# Nanobody swaps against a bacterial acylphosphatase

The target was a bacterial acylphosphatase.

Target sequence: MLKKQFVVYGIVQGVGFRYFTWKKATEIGLNGIVKNQRDGSVYILAEGSASQIDSFRDWLSHGPPSARVDRVEENDYSGTHSFGLFSVEH

Starting nanobody, numbered sequentially along the chain: QVQLVESGGGLVQAGGSLRLSCAASGFTLINSLVYWYRQAPGKEREWVAAISLLVLRIRYADSVKGRFTISRDNAKNTVYLQMNSLKPEDTAVYYCNVQFFDSSGIHYEYWGQGTQVTVSA

This is the structural model for those sequences.
Amino acid sequence: MLKKQFVVYGIVQGVGFRYFTWKKATEIGLNGIVKNQRDGSVYILAEGSASQIDSFRDWLSHGPPSARVDRVEENDYSGTHSFGLFSVEH
Amino acid sequence: QVQLVESGGGLVQAGGSLRLSCAASGFTLINSLVYWYRQAPGKEREWVAAISLLVLRIRYADSVKGRFTISRDNAKNTVYLQMNSLKPEDTAVYYCNVQFFDSSGIHYEYWGQGTQVTVSA
């Protein structure tokens, strides 16, 4: 299982981005979270297989039609958080 | 009015069983994410079991795996936590947490008031 964090920049808050991210991640079968950040970006923790993470990364590069994704920063997650099913955090 | 009501807690001897219920009213649990959390005195609240009713996925925390079973009854709009082989370290207030998005994409999160589970040695 891989653990990745993503920070998504663009027009990604107030446009349904968390809803579509939650829906997509849930459909793929990822565990983790999505939350809005104060700087206007969206933070995502994702845990899954390499193929699940690859599918999700590919989707994130475009996002839903209502959003404009300008940049995605991806890093390994080295924390000790116990991931539940994919959920929204605030 | 939206409500989540947990029930089924109580005092039980180690090795015993309890079944918790989380009954929802004012909305349907269909397409919801439902967690059972617990909080012991002096500890942070932790999740123990989760079910996604959208894609029917279930996950358990390692500490309860094989002992706890989460299930649902859509007709009663209720989620259950069957707790078997209970240990004193399972003593906590257990909370139901429900998350969902409405048709407009607005996120909702509700917590129940909690039900006490006490496991005596």

All structures and binding effects described here were predicted by computation, and none was measured.

## CDR2 arginines and the target's loops

Trial 1 was R57E+R59D. Binder R57 had hydrogen-bonded to target N31 and the G29 and L30 backbone, while binder R59 had formed a salt bridge with target E47. Of the two designs, the starting one was the better predicted binder, and it stayed. E57 only grazed target L85, and D59 reached target N31 and L85 without the salt bridge. Short acids probably suited neither the backbone carbonyls nor the nearby glutamate.

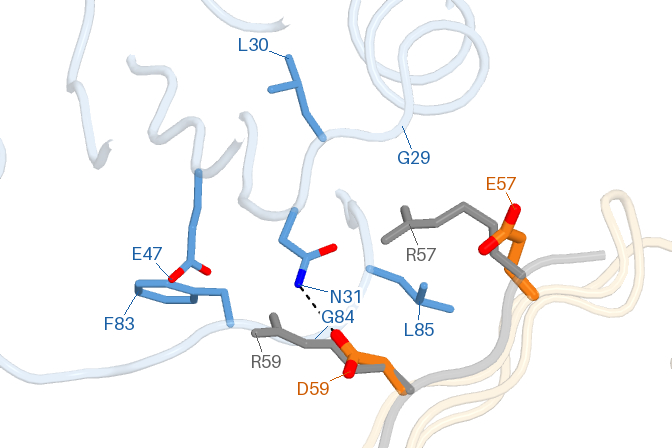
R57E+R59D near target G29, L30, N31, E47 and L85, with old side chains gray, new ones orange and target residues blue. These views use one predicted model apiece and draw its polar contacts as dashes; the text goes by what most predictions agree on, which may be fewer bonds.

## CDR1, CDR3 and the target's aromatic patch

Trial 2 was N31K+I51V+F101I. Binder N31 and I51 had brushed target W22 and L85, respectively, and F101 had rested against target Y19, W22 and V88. With these swaps, binding was predicted to weaken, so they were dropped. All three positions kept their partners, leaving the result unexplained by contacts.

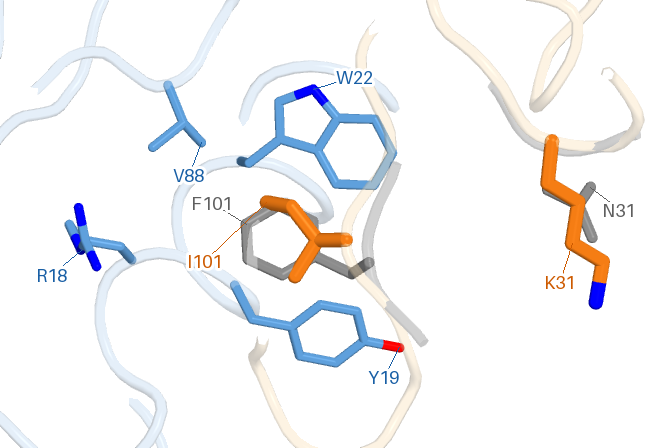
F101I and N31K beside target R18, Y19, W22 and V88.

Trial 3, L33W+F101L, changed F101 again, along with the leucine lying against target L85 and S87. The pair probably impaired binding severely and was discarded. No reliable complex emerged. Tryptophan may have crowded its neighbors, or the F101 ring may have been missed.

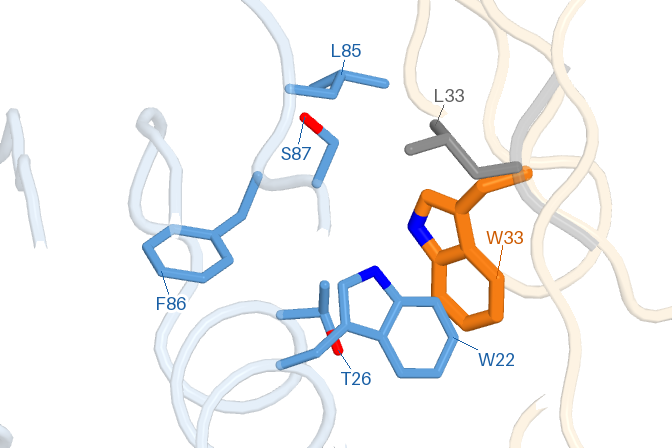
L33W with target W22, T26, L85, F86 and S87.

Trial 4 was S32A+G105Y. Binder S32 had made no lasting contact, and G105 had skimmed target Y19. The variant was predicted to bind more tightly and became the best design so far. Y105 lay against target G16, Y19 and F20, while binder V55 reached target E27 and binder R59 bonded to the target's G84 backbone. Covering the aromatic patch with a ring plausibly helped, although S32A was not tested separately.

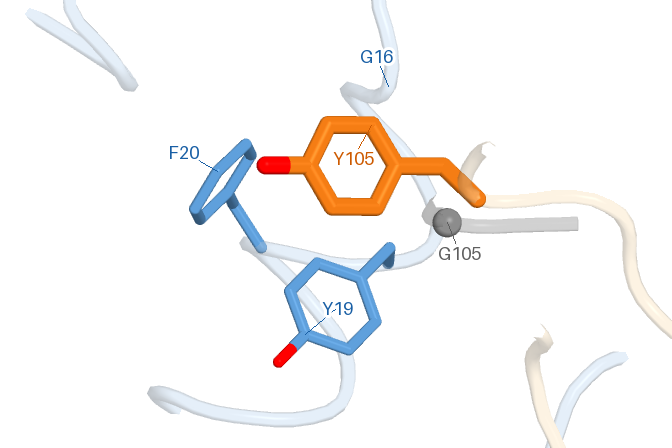
G105Y beside target G16, Y19 and F20.

## CDR2 and the target helix

Trial 5 was A50S+L54F+Y105D. Binder A50 had touched target L85, L54 had touched target W22 and K23, and Y105 had covered the aromatic patch. The computed verdict was strongly unfavorable, and the swaps were dropped. The binding arrangement was uncertain, but putting polar groups against hydrophobic surfaces may have been costly.

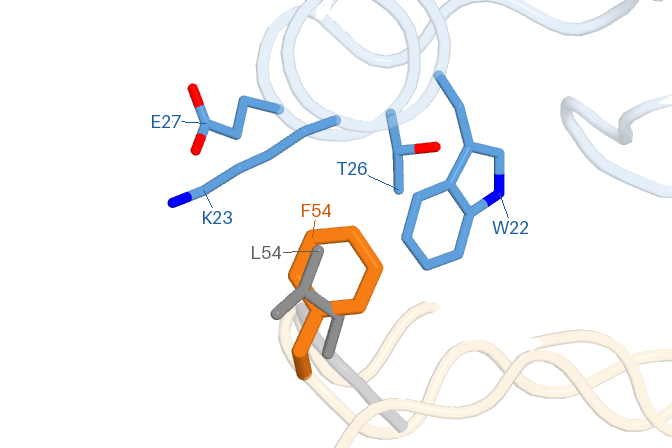
L54F with target W22, K23, T26 and E27.

Trial 6, L33S+L54Y, replaced the leucine on target L85 and S87 and the one on target W22 and K23. It was expected to improve binding, and both swaps were carried forward. Y54 stretched along target W22, K23, T26 and E27, hydrogen-bonding to K23 and E27. S33 made only glancing contacts, and binder R59 lost its salt bridge. Tyrosine probably suited this helix by offering a ring to its nonpolar surface and a hydroxyl to its charged residues.

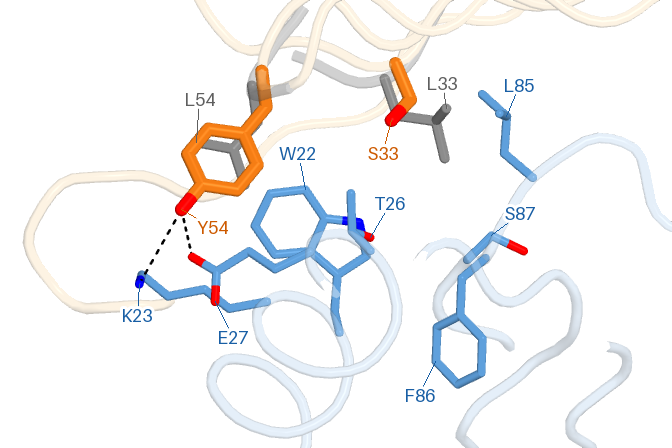
L33S+L54Y among target W22, K23, T26, E27, L85 and S87.

Trial 7 was Y54W+Q99N. Binder Y54 had bonded to the helix, while Q99 had lightly touched target S87 and V88. Between this variant and the best design so far, the prediction favored the latter. W54 covered the same helix residues without hydrogen bonds, and N99 had no stable partner. This suggested that ring size could not replace the hydroxyl, though Q99N may have contributed.

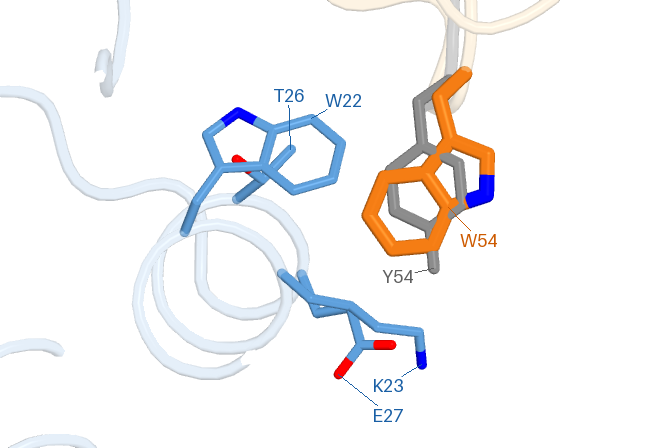
Y54W against target W22, K23, T26 and E27.

Trial 8, A50L+Y54N, changed the alanine against target L85 and the tyrosine on the helix. Once it was applied, modelled binding weakened sharply, and neither swap was kept. The nanobody could not be placed reliably. Leucine may have been too bulky, or asparagine too short to span the helix face.

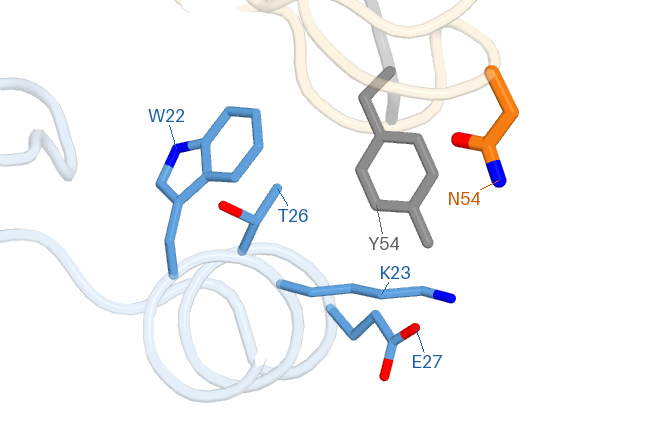
Y54N near target W22, K23, T26 and E27.

## The helix end and adjoining loop

Trial 9 was V55Y+R57L+Y105I. Binder V55 had touched target T26, R57 had bonded to target G29, L30 and N31, and Y105 had covered target Y19 and F20. The set probably harmed binding greatly and was rejected. Y55 added helix contacts, but L57 retained only target L85 and I105 only target Y19. Binder Y35 and W47 also lost hydrogen bonds. The polar losses likely outweighed the extra packing.

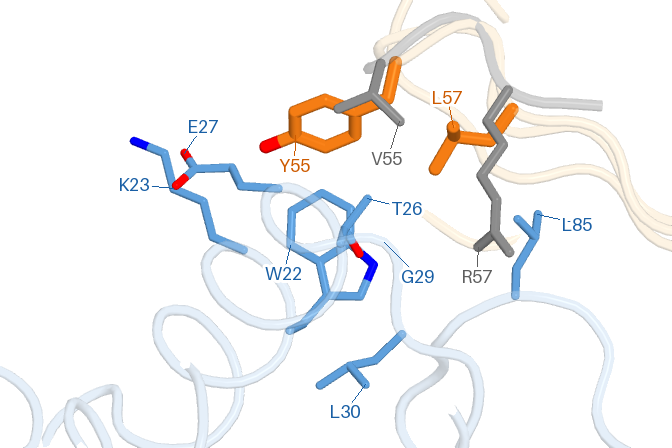
V55Y and R57L with target W22, T26, E27, G29, L30 and L85.

Trial 10, R57Q+H107F, changed the same arginine and a histidine that had touched target V88 and bonded to target H90. The variant was predicted to bind much more loosely and was set aside. Q57 touched only target L85, and F107 met target V88 and H90 without the bond. Although polar, glutamine apparently lacked arginine's reach.

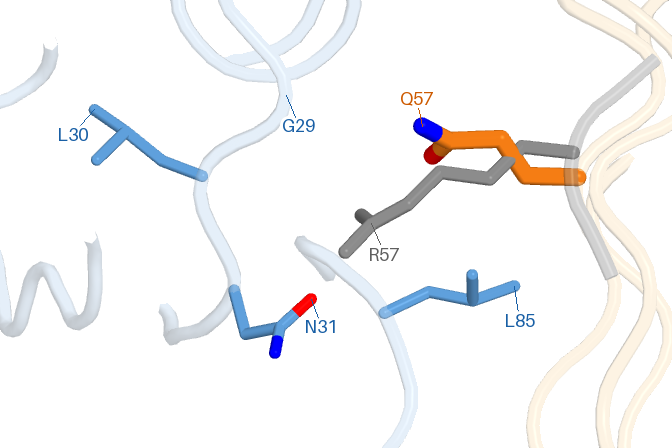
R57Q beside target G29, L30, N31 and L85.

## The surface around target L85

Trial 11 was S33L+Y54A. Binder S33 had grazed target W22 and L85, and Y54 had spanned the helix face. The predicted effect on binding was unfavorable, so the best design so far stood. L33 regained target L85 and S87, and the salt bridge from binder R59 returned, but A54 made no lasting contact. Losing the tyrosine probably cost more than the leucine recovered.

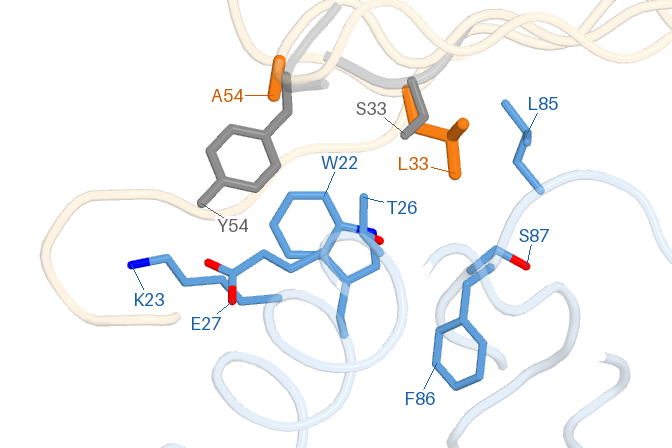
S33L+Y54A among target W22, K23, T26, E27, L85 and S87.

Trial 12 was S33W+Y35M. Near the lightly engaged S33, binder Y35 had rested on target G84 and L85 and bonded to the L85 backbone. The pair was expected to leave binding about as it was, and was not adopted. W33 covered target W22, L85 and S87 and bonded to S87, while M35 kept only target G84. Gains and losses may have cancelled. Tryptophan could evidently fit at position 33 in this setting, so its size alone did not explain trial 3.

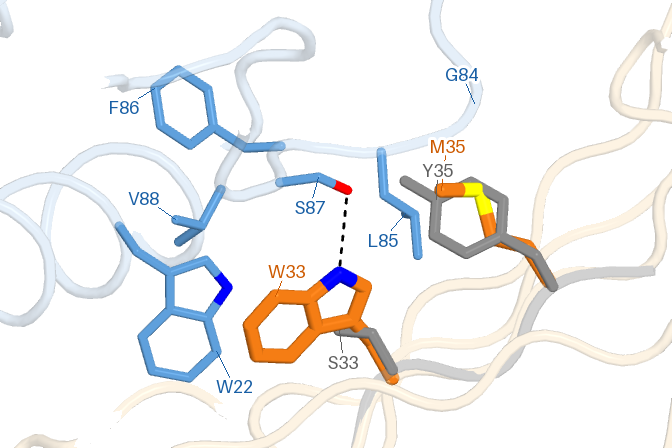
S33W+Y35M near target W22, G84, L85 and S87.

Trial 13, Y35F+Y105S, removed the hydroxyl bonded to the target's L85 backbone and the ring on target Y19 and F20. Neither design was clearly the better predicted binder, so the best design so far remained. F35 preserved the packing, S105 still touched target Y19, and binder A50 gained target G84. Neither tyrosine appeared essential, which tempered the reading of trial 4.

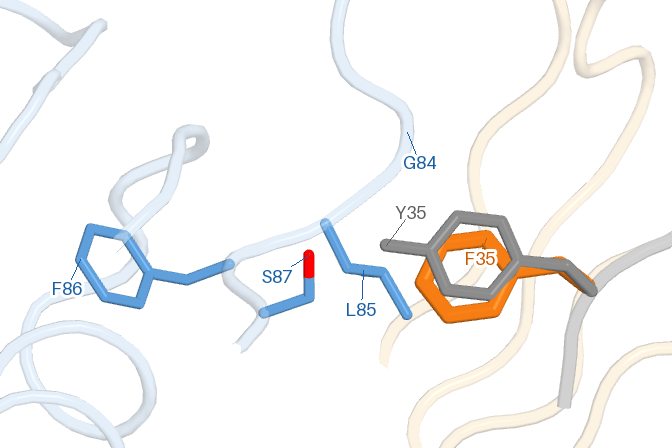
Y35F with target G84, L85, F86 and S87.

Trial 14, S33T+R57N, changed the serine skimming target W22 and L85 and the arginine bonded to target G29, L30 and N31. With it applied, the hold on the target was predicted to weaken, and it was dropped. Both new residues touched target L85, but the arginine's hydrogen bonds vanished, as did the bond from binder W47 to target S82. Asparagine was probably too short.

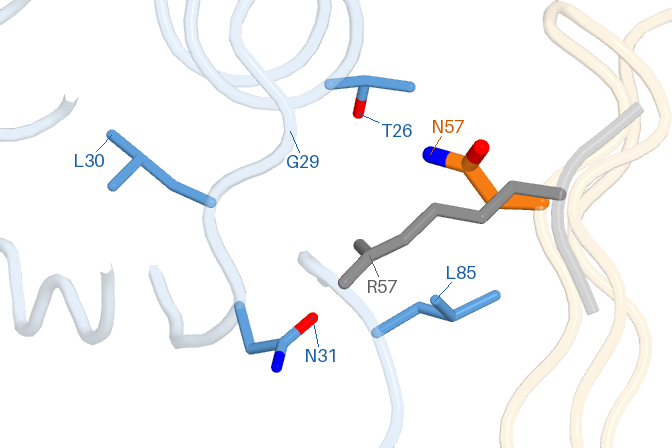
R57N near target T26, G29, L30, N31 and L85.

Trial 15, Y35L+A50R, replaced residues that had both leaned on target L85. It probably impaired binding badly and was not kept. With no dependable structure, the cause stayed uncertain, though a long, charged arginine may not have fitted where alanine had been.

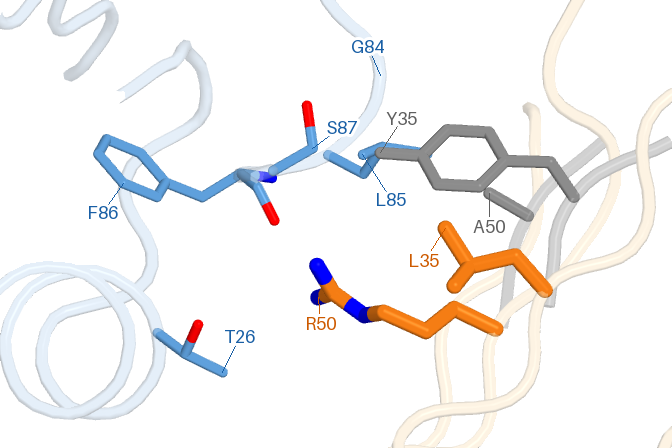
Y35L+A50R beside target T26, G84, L85 and S87.

## The target's C-terminal loop and strand

Trial 16 was Y54T+R59T+H107D. Binder Y54 had held the helix, R59 had bonded to target N31 and the F83 and G84 backbone, and H107 had met target V88 and H90. The computed call was strongly unfavorable, and the set was discarded. T54 only brushed the helix, T59 kept only target G84, and binder Y35 and W47 lost hydrogen bonds. D107 gained a salt bridge with target R18, apparently too little to compensate.

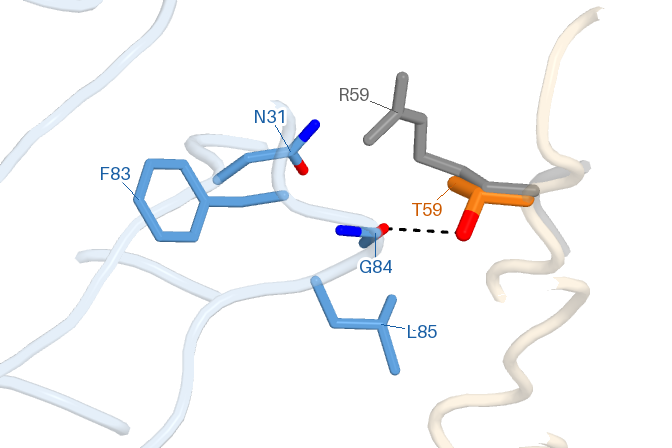
R59T with target N31, F83, G84 and L85.

Trial 17, R57Q+F101Y, changed the arginine at the target's G29 loop and the ring against target Y19, W22 and V88. It was expected to weaken binding greatly and was rejected. No trustworthy arrangement was obtained. Losing R57 fitted the earlier pattern, leaving the effect of the added hydroxyl unknown.

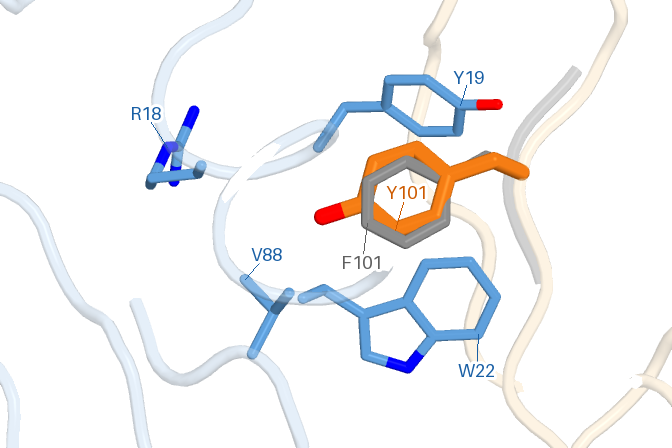
F101Y among target R18, Y19, W22 and V88.

Trial 18 was S33L+Y35T+E109D. Binder S33 had grazed target W22 and L85, Y35 had engaged target G84 and L85, and E109 had lacked a steady partner. The variant was predicted to bind more tightly, and all three swaps were kept. L33 settled on target L85 and S87, while T35 and D109 made no lasting contact. Binder R59 recovered its salt bridge with target E47, and binder Q99 its bond to the target's V88 backbone. Both had also returned in trial 11, suggesting that L33 favored this seating, now with Y54 present.

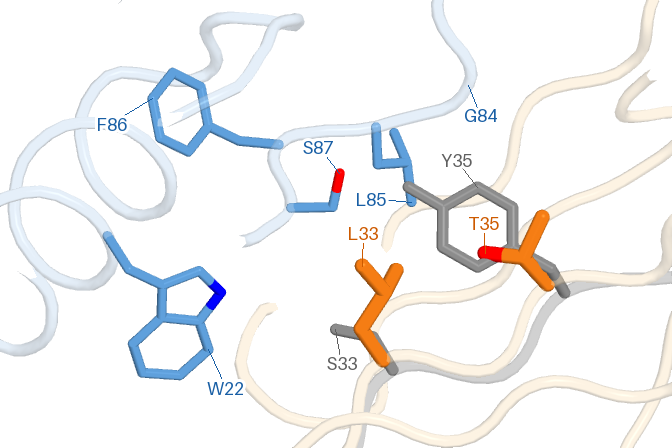
S33L and Y35T near target W22, G84, L85 and S87.

## The whole interface

The trial 18 design was the best overall, with a confidently modelled interface and far better predicted binding than the start. Its net swaps were S32A+Y35T+L54Y+G105Y+E109D.

Final sequence: QVQLVESGGGLVQAGGSLRLSCAASGFTLINALVTWYRQAPGKEREWVAAISLYVLRIRYADSVKGRFTISRDNAKNTVYLQMNSLKPEDTAVYYCNVQFFDSSYIHYDYWGQGTQVTVSA

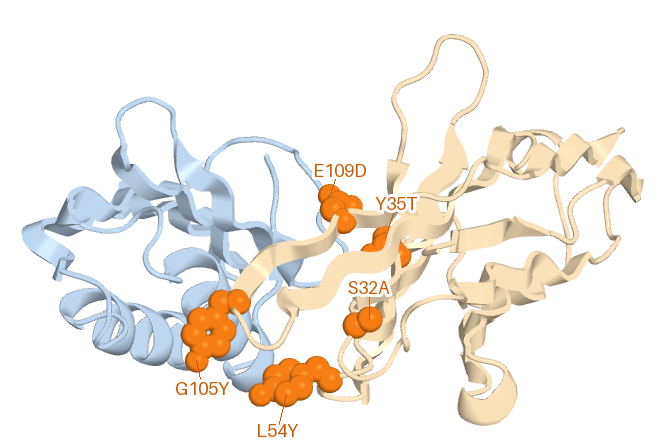
The final complex, with the target pale blue, the binder pale orange and side chains that differ from the start as orange spheres.

The predictions favored a binder that combined hydrophobic packing with long-reaching polar groups, although every swap was tested alongside others. In CDR2, they favored tyrosine at 54 for the target helix from W22 to E27, arginine at 57 for target G29, L30 and N31, and arginine at 59 for target E47 and the F83 and G84 backbone.

Around target L85, the favored design used leucine at 33 and a small alanine at 50, with framework W47 on the neighboring loop. In CDR3, F101 covered target Y19, W22 and V88, and Y105 extended the aromatic contact, though position 105 seemed more tolerant, as did 35.

The predictions argued against shortening either arginine or reversing its charge, and against giving up Y54, enlarging A50 or replacing F101. Every variant that did so fared worse, even when it gained contacts elsewhere.